Student: The target is a barstar (barnase inhibitor) domain-containing protein from Eikenella.

Target sequence: MSRFIRQTLIRPDTLAISVDLSRIKTPHSLMQRMQEAFELPAYFSGGLDSLNDCMRDLGWLPQREIHIAFCGLADLKQRRPKLFADIADCLELYRNYWHGNPQEHKIVRISIAD

Starting nanobody: EVQLVESGGGVVQPGGSLRLSCAASGFTFSDYIMHWVRQAPGKGPEWVSSIARDGRNTLYADSVKGRFTISRDNSKNTLYLQMNSLRPEDTALYYCARTKGTLGGPDPFPDLFDYSSQGTLVTVSS

The two are predicted to dock like this:
């Protein structure tokens, strides 16, 4: 597991995932970090549309509650502003999606640190 | 004064199309993530679609993906929803809403939307 990723079972039904997006150099490395952090399934193609589909699903993670924290965005913004803009919009869209679409069997909470 | 004014609703037969517009004023439109939300008779609000500030990234509810297209024109301060292949279950009051993006901080809870429009009725009936 990369030093940029931490997964912790807080309770049997609650998984916390911390993702540090610092020191990313390429779009490919960004997608690899997302794939590792969330254990993205075989249908993940490495593209943005595929990431969007995966992040609205998260069904392969068995816990009912998933708490996600993203950080390191200030470093990404400085080093790769275009890539930062793309992923920052995605993260905000995912946070809004899960907040606005509560589900009986899956609760996802996303925090985004600068 | 913040305003979101939608238009384009009406009655359409199944399989038909409608295009909704949401005109924004009183704020910097391009600073906001925009959303379409619908509420069918006797049901709670259902999120339909969201669009990033620059219009490049979009999300859709599974029930509408492939049939509806969200877009925005930041030069005209206008949000759009193109609805194709309409079904009776798409019948609802449709309204637009905004969210101020807050990177580096908590979400603007307890309310996801800090402003929502009044709504325009879409009825899909034969």
């Amino acid at each position: 597991m990369s030093r940029f990723i931490r997964q912790t079972l807080i309770r049997p039904d609650t998984l916390a995932i911390s993702v540090d997006l610092s020191r990313i150099k390429t779009p490919h490395s960004l997608m690899q970090r997302m794939q590792e952090a969330f254990e993205l399934p075989a249908y993940f193609s490495g593209g943005l549309d595929s990431l969007n589909d995966c992040m609205r699903d998260l069904g392969w993670l068995p816990q009912r509650e998933i708490h996600i924290a993203f950080c390191g965005l200030a470093d990404l913004k400085q080093r790769r502003p275009k890539l930062f803009a793309d992923i920052a919009d995605c993260l905000e869209l995912y946070r809004n999606y899960w907040h606005g679409n509560p589900q009986e069997h899956k609760i996802v909470r996303i925090s985004i640190a600068d | 004064e913040v305003q979101l004014v939608e238009s384009g609703g009406g009655v359409v037969q199944p399989g038909g199309s409608l295009r909704l517009s949401c005109a924004a004023s009183g704020f910097t439109f391009s600073d906001y993530i925009m959303h379409w939300v619908r509420q069918a008779p006797g049901k709670g609000p259902e999120w339909v679609s969201s669009i990033a500030r620059d219009g490049r990234n979009t999300l859709y509810a599974d029930s509408v993906k492939g049939r509806f297209t969200i877009s925005r024109d930041n030069s005209k301060n206008t949000l759009y929803l193109q609805m194709n292949s309409l079904r009776p279950e798409d019948t609802a009051l449709y309204y637009c809403a905004r969210t101020k993006g807050t990177l580096g901080g908590p979400d603007p809870f307890p309310d996801l939307f800090d402003y929502s429009s009044q709504g325009t009725l879409v009825t899909v009936s034969s």

Tutor: Every structure and outcome here is a computed prediction, with nothing measured in a lab.

Student: Numbering each chain sequentially, what does the nanobody replacement L59I do?

Tutor: It is predicted to weaken binding. L59 lies against target N52, R56, L93 and Y94, whereas the mutant cannot be placed reliably. Isoleucine is similarly hydrophobic but branches nearer the backbone, so shape probably matters here.

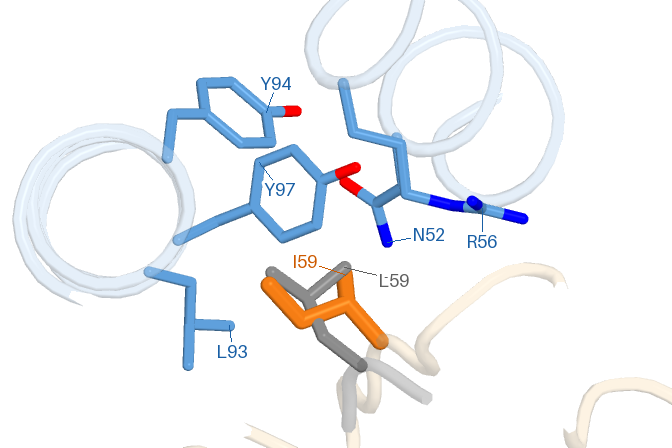
L59I beside target N52, R56, L93, Y94 and Y97, with the old side chain gray, the new one orange and target residues blue. Here and below, any dashes link polar atoms that lie close in one sampled model; the text counts only contacts that most of the models share.

Student: What about N57Y?

Tutor: That gives a predicted loss. N57 hydrogen-bonds to target N52 and rests against L48 and L93. Tyrosine's contacts are uncertain, but its ring may be unable to reproduce the small amide's fit.

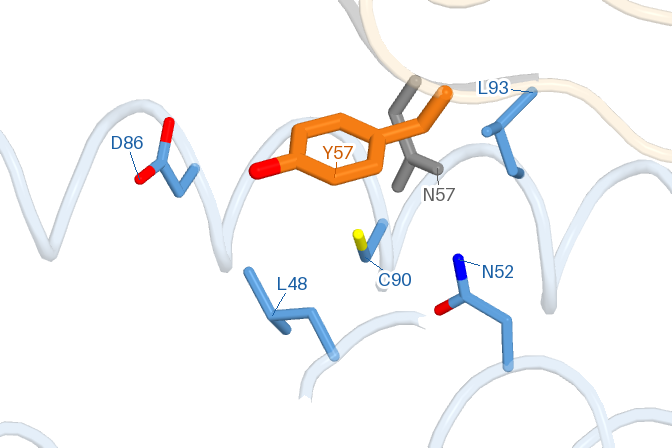
N57Y with target L48, N52, D86, C90 and L93.

Student: And I33W?

Tutor: The modelled interaction gets much weaker. I33 sits against E92 and L93 on a target helix. No dependable arrangement emerges with tryptophan, which is plausibly too large for that space.

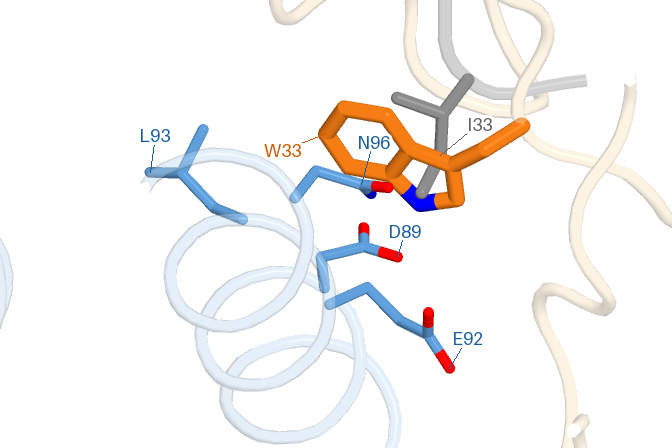
I33W with target D89, E92, L93 and N96.

Student: How does R56L in the binder fare?

Tutor: Predicted binding is about unchanged, so the start remains the running best. The arginine forms a salt bridge with target D86 but also lies near the positive K82. Leucine makes no lasting contact, so losing an attraction and a repulsion together may even out.

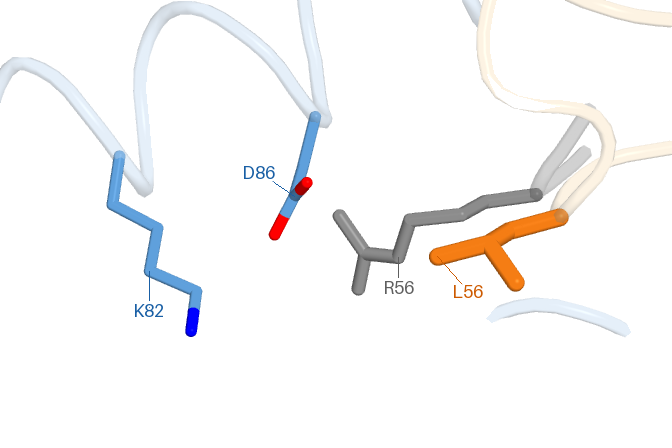
Binder R56L with target K82 and D86.

Student: What happens with A52H?

Tutor: It is predicted to impair binding severely. The methyl group of A52 meets target D89, and the mutant has no trustworthy placement. This close approach probably leaves too little room for a ring.

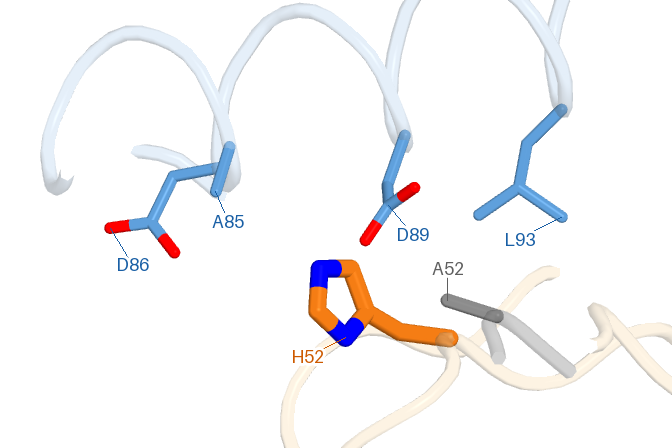
A52H with target A85, D86, D89 and L93.

Student: How about N57D?

Tutor: A large predicted loss follows. Asparagine's contacts with target L48, N52 and L93 give way to an uncertain complex. Aspartate has nearly the same shape, but it lacks the amide's hydrogen-bond donor and brings a negative charge toward an acidic surface. Either could be responsible.

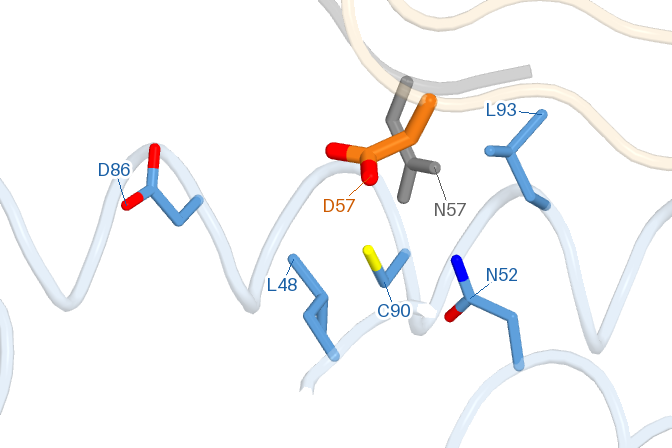
N57D with target L48, N52, D86, C90 and L93.

Student: What does L112S do?

Tutor: The modelled interaction gets weaker. Binder L112 leans on target N96 and H99. Where the mutant would sit is unclear, though a small polar serine presumably covers less of that surface.

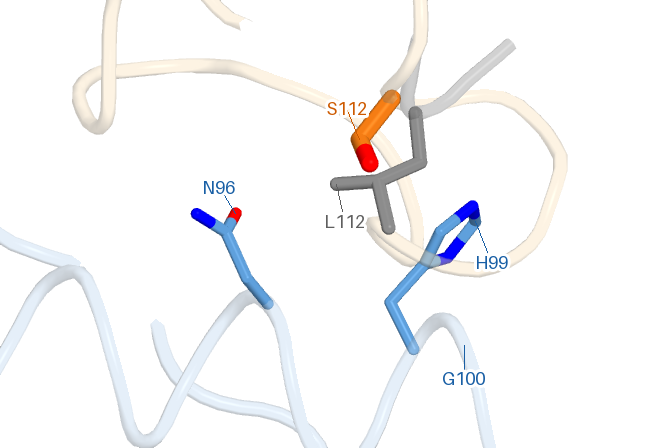
L112S laid onto the earlier design's pose, with target N96, H99 and G100.

Student: And L112Y at the same position?

Tutor: This too is predicted to weaken binding, with no reliable contacts to replace those with target N96 and H99. Since both a smaller and a larger residue fall short, leucine's intermediate size and nonpolar character seem to suit the site.

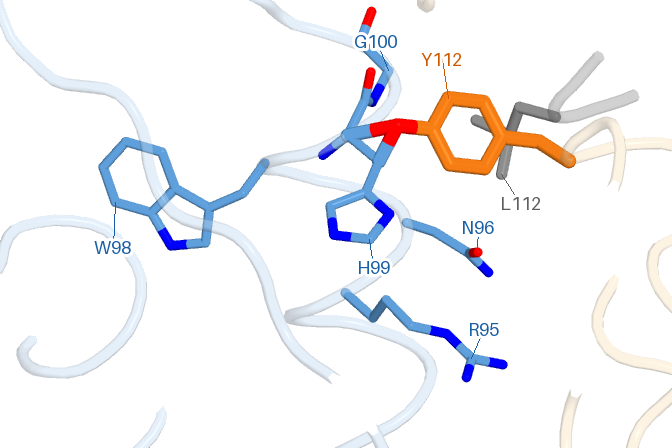
L112Y with target R95, N96, W98, H99 and G100.

Student: What comes of T99H?

Tutor: There is essentially no predicted change, and the start stays the running best. T99 only grazes target N96, while histidine hydrogen-bonds to both E92 and N96. Other contacts come and go, and the losses include binder R53's salt bridge to target E92 and binder Y60's backbone hydrogen bond to target R56. The changes may offset one another.

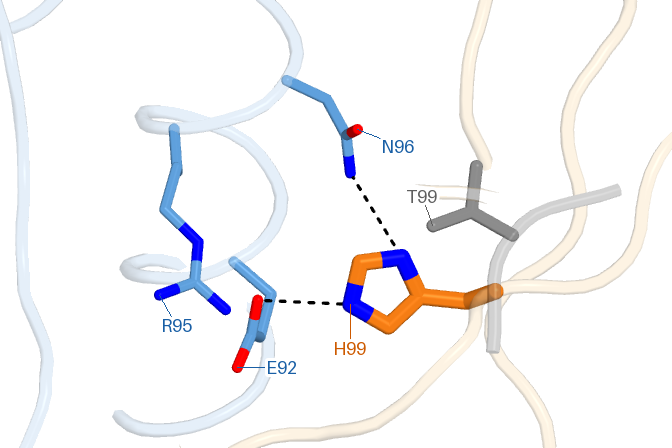
T99H with target E92, R95 and N96.

Student: How does T102G compare?

Tutor: It brings a predicted gain and becomes the running best. Threonine hardly reaches target E92 and R95, whereas glycine makes backbone hydrogen bonds to both, although binder F109 loses contact with target H99. Removing the branched side chain may let the loop settle against the helix.

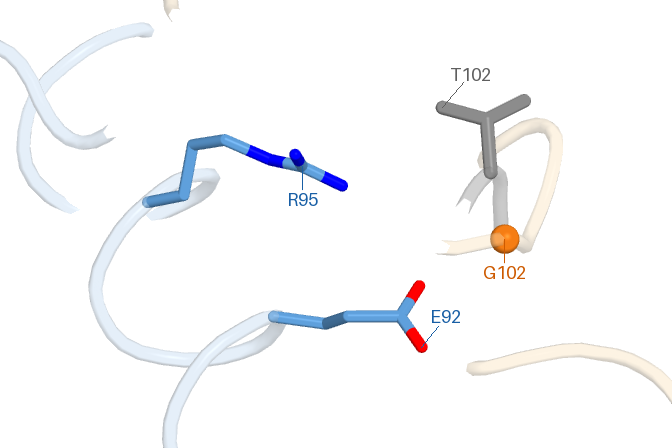
T102G with target E92 and R95.

Student: With G102 in place, what does N57V+T58N do?

Tutor: The pair is predicted to impair binding and is dropped. Valine keeps contact with target L93 and adds C90, but gives up the hydrogen bond to N52. Position 58 goes from brushing target N52 to no stable contact. The missing bond is a plausible cause, though the two replacements cannot be judged separately.

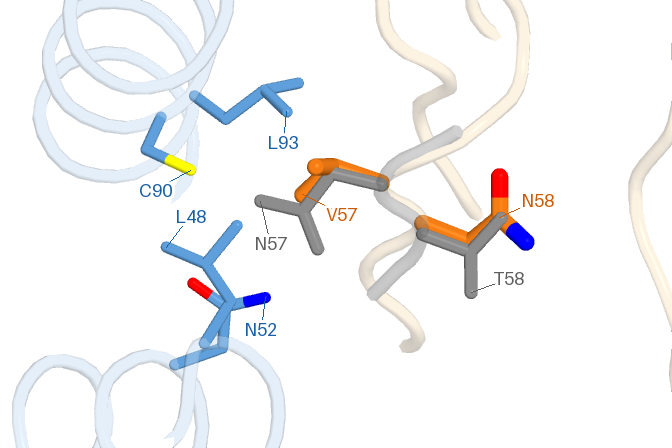
N57V+T58N with target L48, N52, C90 and L93.

Student: And T99L?

Tutor: The predicted loss is large. In the running best, T99 now hydrogen-bonds to target N96, and the leucine mutant yields no credible binding geometry. Leucine's side chain cannot make that bond, but the contacts alone do not explain so steep a drop.

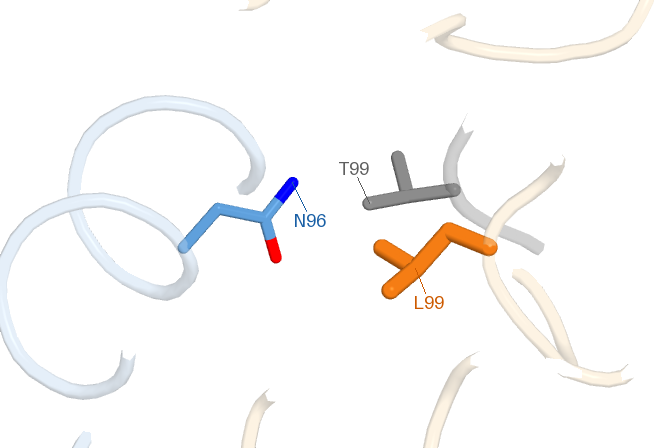
T99L with target N96.

Student: What about G104F?

Tutor: It is predicted to strengthen binding, and joins T102G in the running best. Glycine only skims target R95, I112 and A113, while phenylalanine rests on L73, F84 and I112. Neighbouring binder L103 trades target F84 for L91 and gains a backbone hydrogen bond to E92. Both the reach into this hydrophobic patch and the loop's adjustment may contribute.

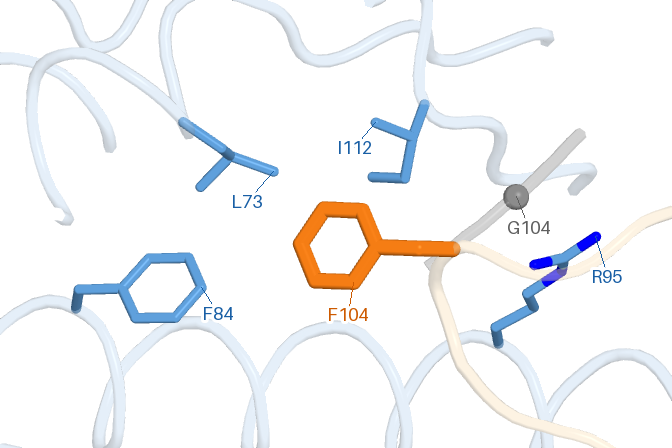
G104F with target L73, F84, R95 and I112.

Student: What is the effect of D54S+T58A?

Tutor: The modelled interaction gets much stronger, so both replacements enter the running best. D54 holds a negative charge near target D86 and D89, whereas serine hydrogen-bonds to D89. Position 58 makes only glancing contact before and after. Among other shifts, binder R56 takes over from R53 in pairing with target D89. Relief of charge repulsion is the likeliest explanation, but neither replacement is seen alone.

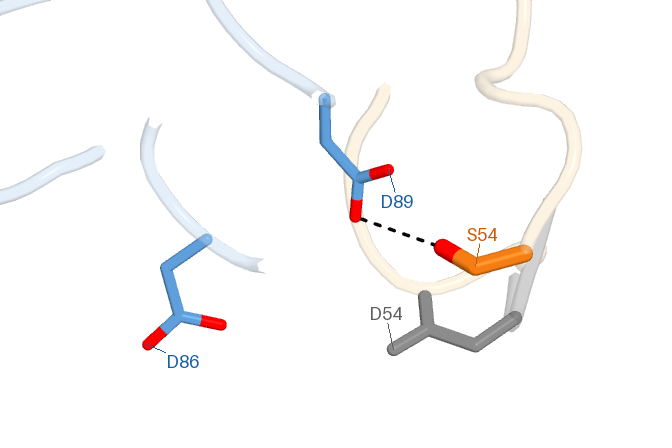
D54S with target D86 and D89.

Student: How does T99I+G102R fare?

Tutor: Predicted binding holds about level, and the running best stays as it is. Isoleucine loses the hydrogen bond to target N96, while arginine keeps the backbone bond to R95 but not to E92. In this combination, then, neither a hydrogen bond at 99 nor glycine at 102 appears essential.

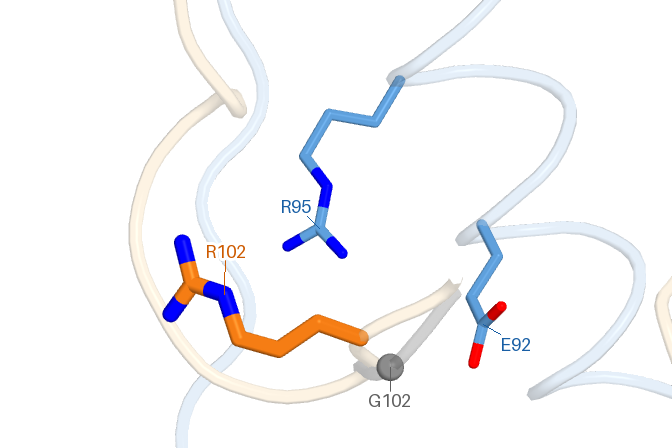
G102R with target E92 and R95.

Student: And F104N+D107W?

Tutor: The modelled interaction is about as strong as before, and the pair is not carried forward. F104 contacts target L73, F84, I112 and D114, while asparagine merely brushes I112. Binder D107 scarcely meets target I110, and tryptophan finds no consistent partner. The contacts do not explain why giving up so much packing costs so little.

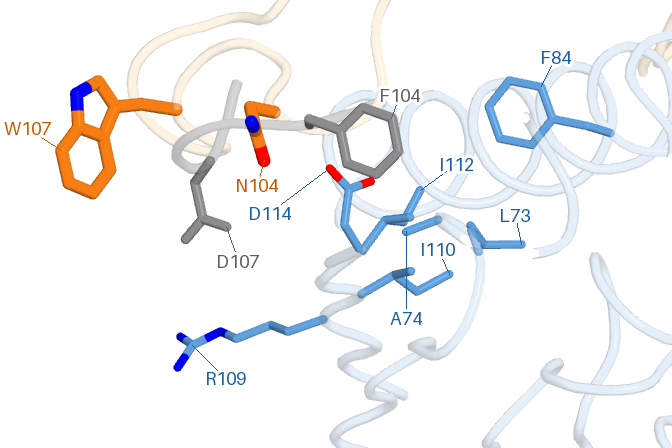
F104N+D107W with target residues including L73, F84, I110, I112 and D114.

Student: What does I51W+N57L do?

Tutor: It is predicted to weaken binding greatly. Position 51 only grazes target L93 with either side chain. Leucine at 57 touches target D89, C90 and L93 but lacks the hydrogen bond to N52, and binder L59 loses target Y94 and Y97. That fits a preference for asparagine at 57, though the bulky tryptophan may share the blame.

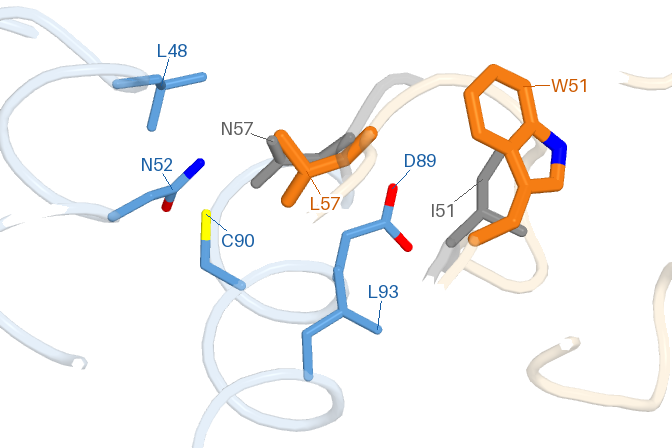
I51W+N57L with target L48, N52, D89, C90 and L93.

Student: Which design comes out best overall?

Tutor: The one carrying D54S+T58A+T102G+G104F, which shows a large predicted gain over the start and a confidently modelled interface.

Its sequence: EVQLVESGGGVVQPGGSLRLSCAASGFTFSDYIMHWVRQAPGKGPEWVSSIARSGRNALYADSVKGRFTISRDNSKNTLYLQMNSLRPEDTALYYCARTKGGLFGPDPFPDLFDYSSQGTLVTVSS

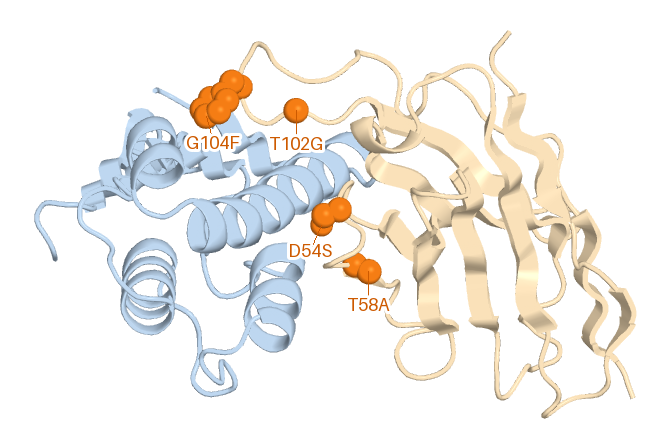
The whole final complex, with the target pale blue, the binder pale orange and side chains that differ from the start as orange spheres.

Student: So what does this target want from a binder?

Tutor: The predictions favor a close fit against the target helix carrying D89, E92, L93 and N96. That means modest nonpolar side chains at binder I33 and A52, leucine at 59 and 112, and asparagine at 57, whose neutral amide reaches target N52.

Near the acidic target D86 and D89, they favor a neutral hydrogen-bonding serine at 54, seen only together with alanine at 58. In the best design, binder R53 and R56 pair with the acids of this helix, though R56 appears replaceable in the starting design.

In the binder's long loop, glycine is preferred to threonine at 102, where the backbone bonds to target E92 and R95. Binder L103 and F104 cover the hydrophobic patch around target I112. Phenylalanine is preferred to glycine at 104, although asparagine does about as well when paired with W107.

The predictions argue against large rings at 33 and 52, negative charge at 57 and probably 54, isoleucine at 59, leucine at 99, and serine or tyrosine at 112. Every mutant that gives up N57 shows a predicted loss, so they favor keeping it.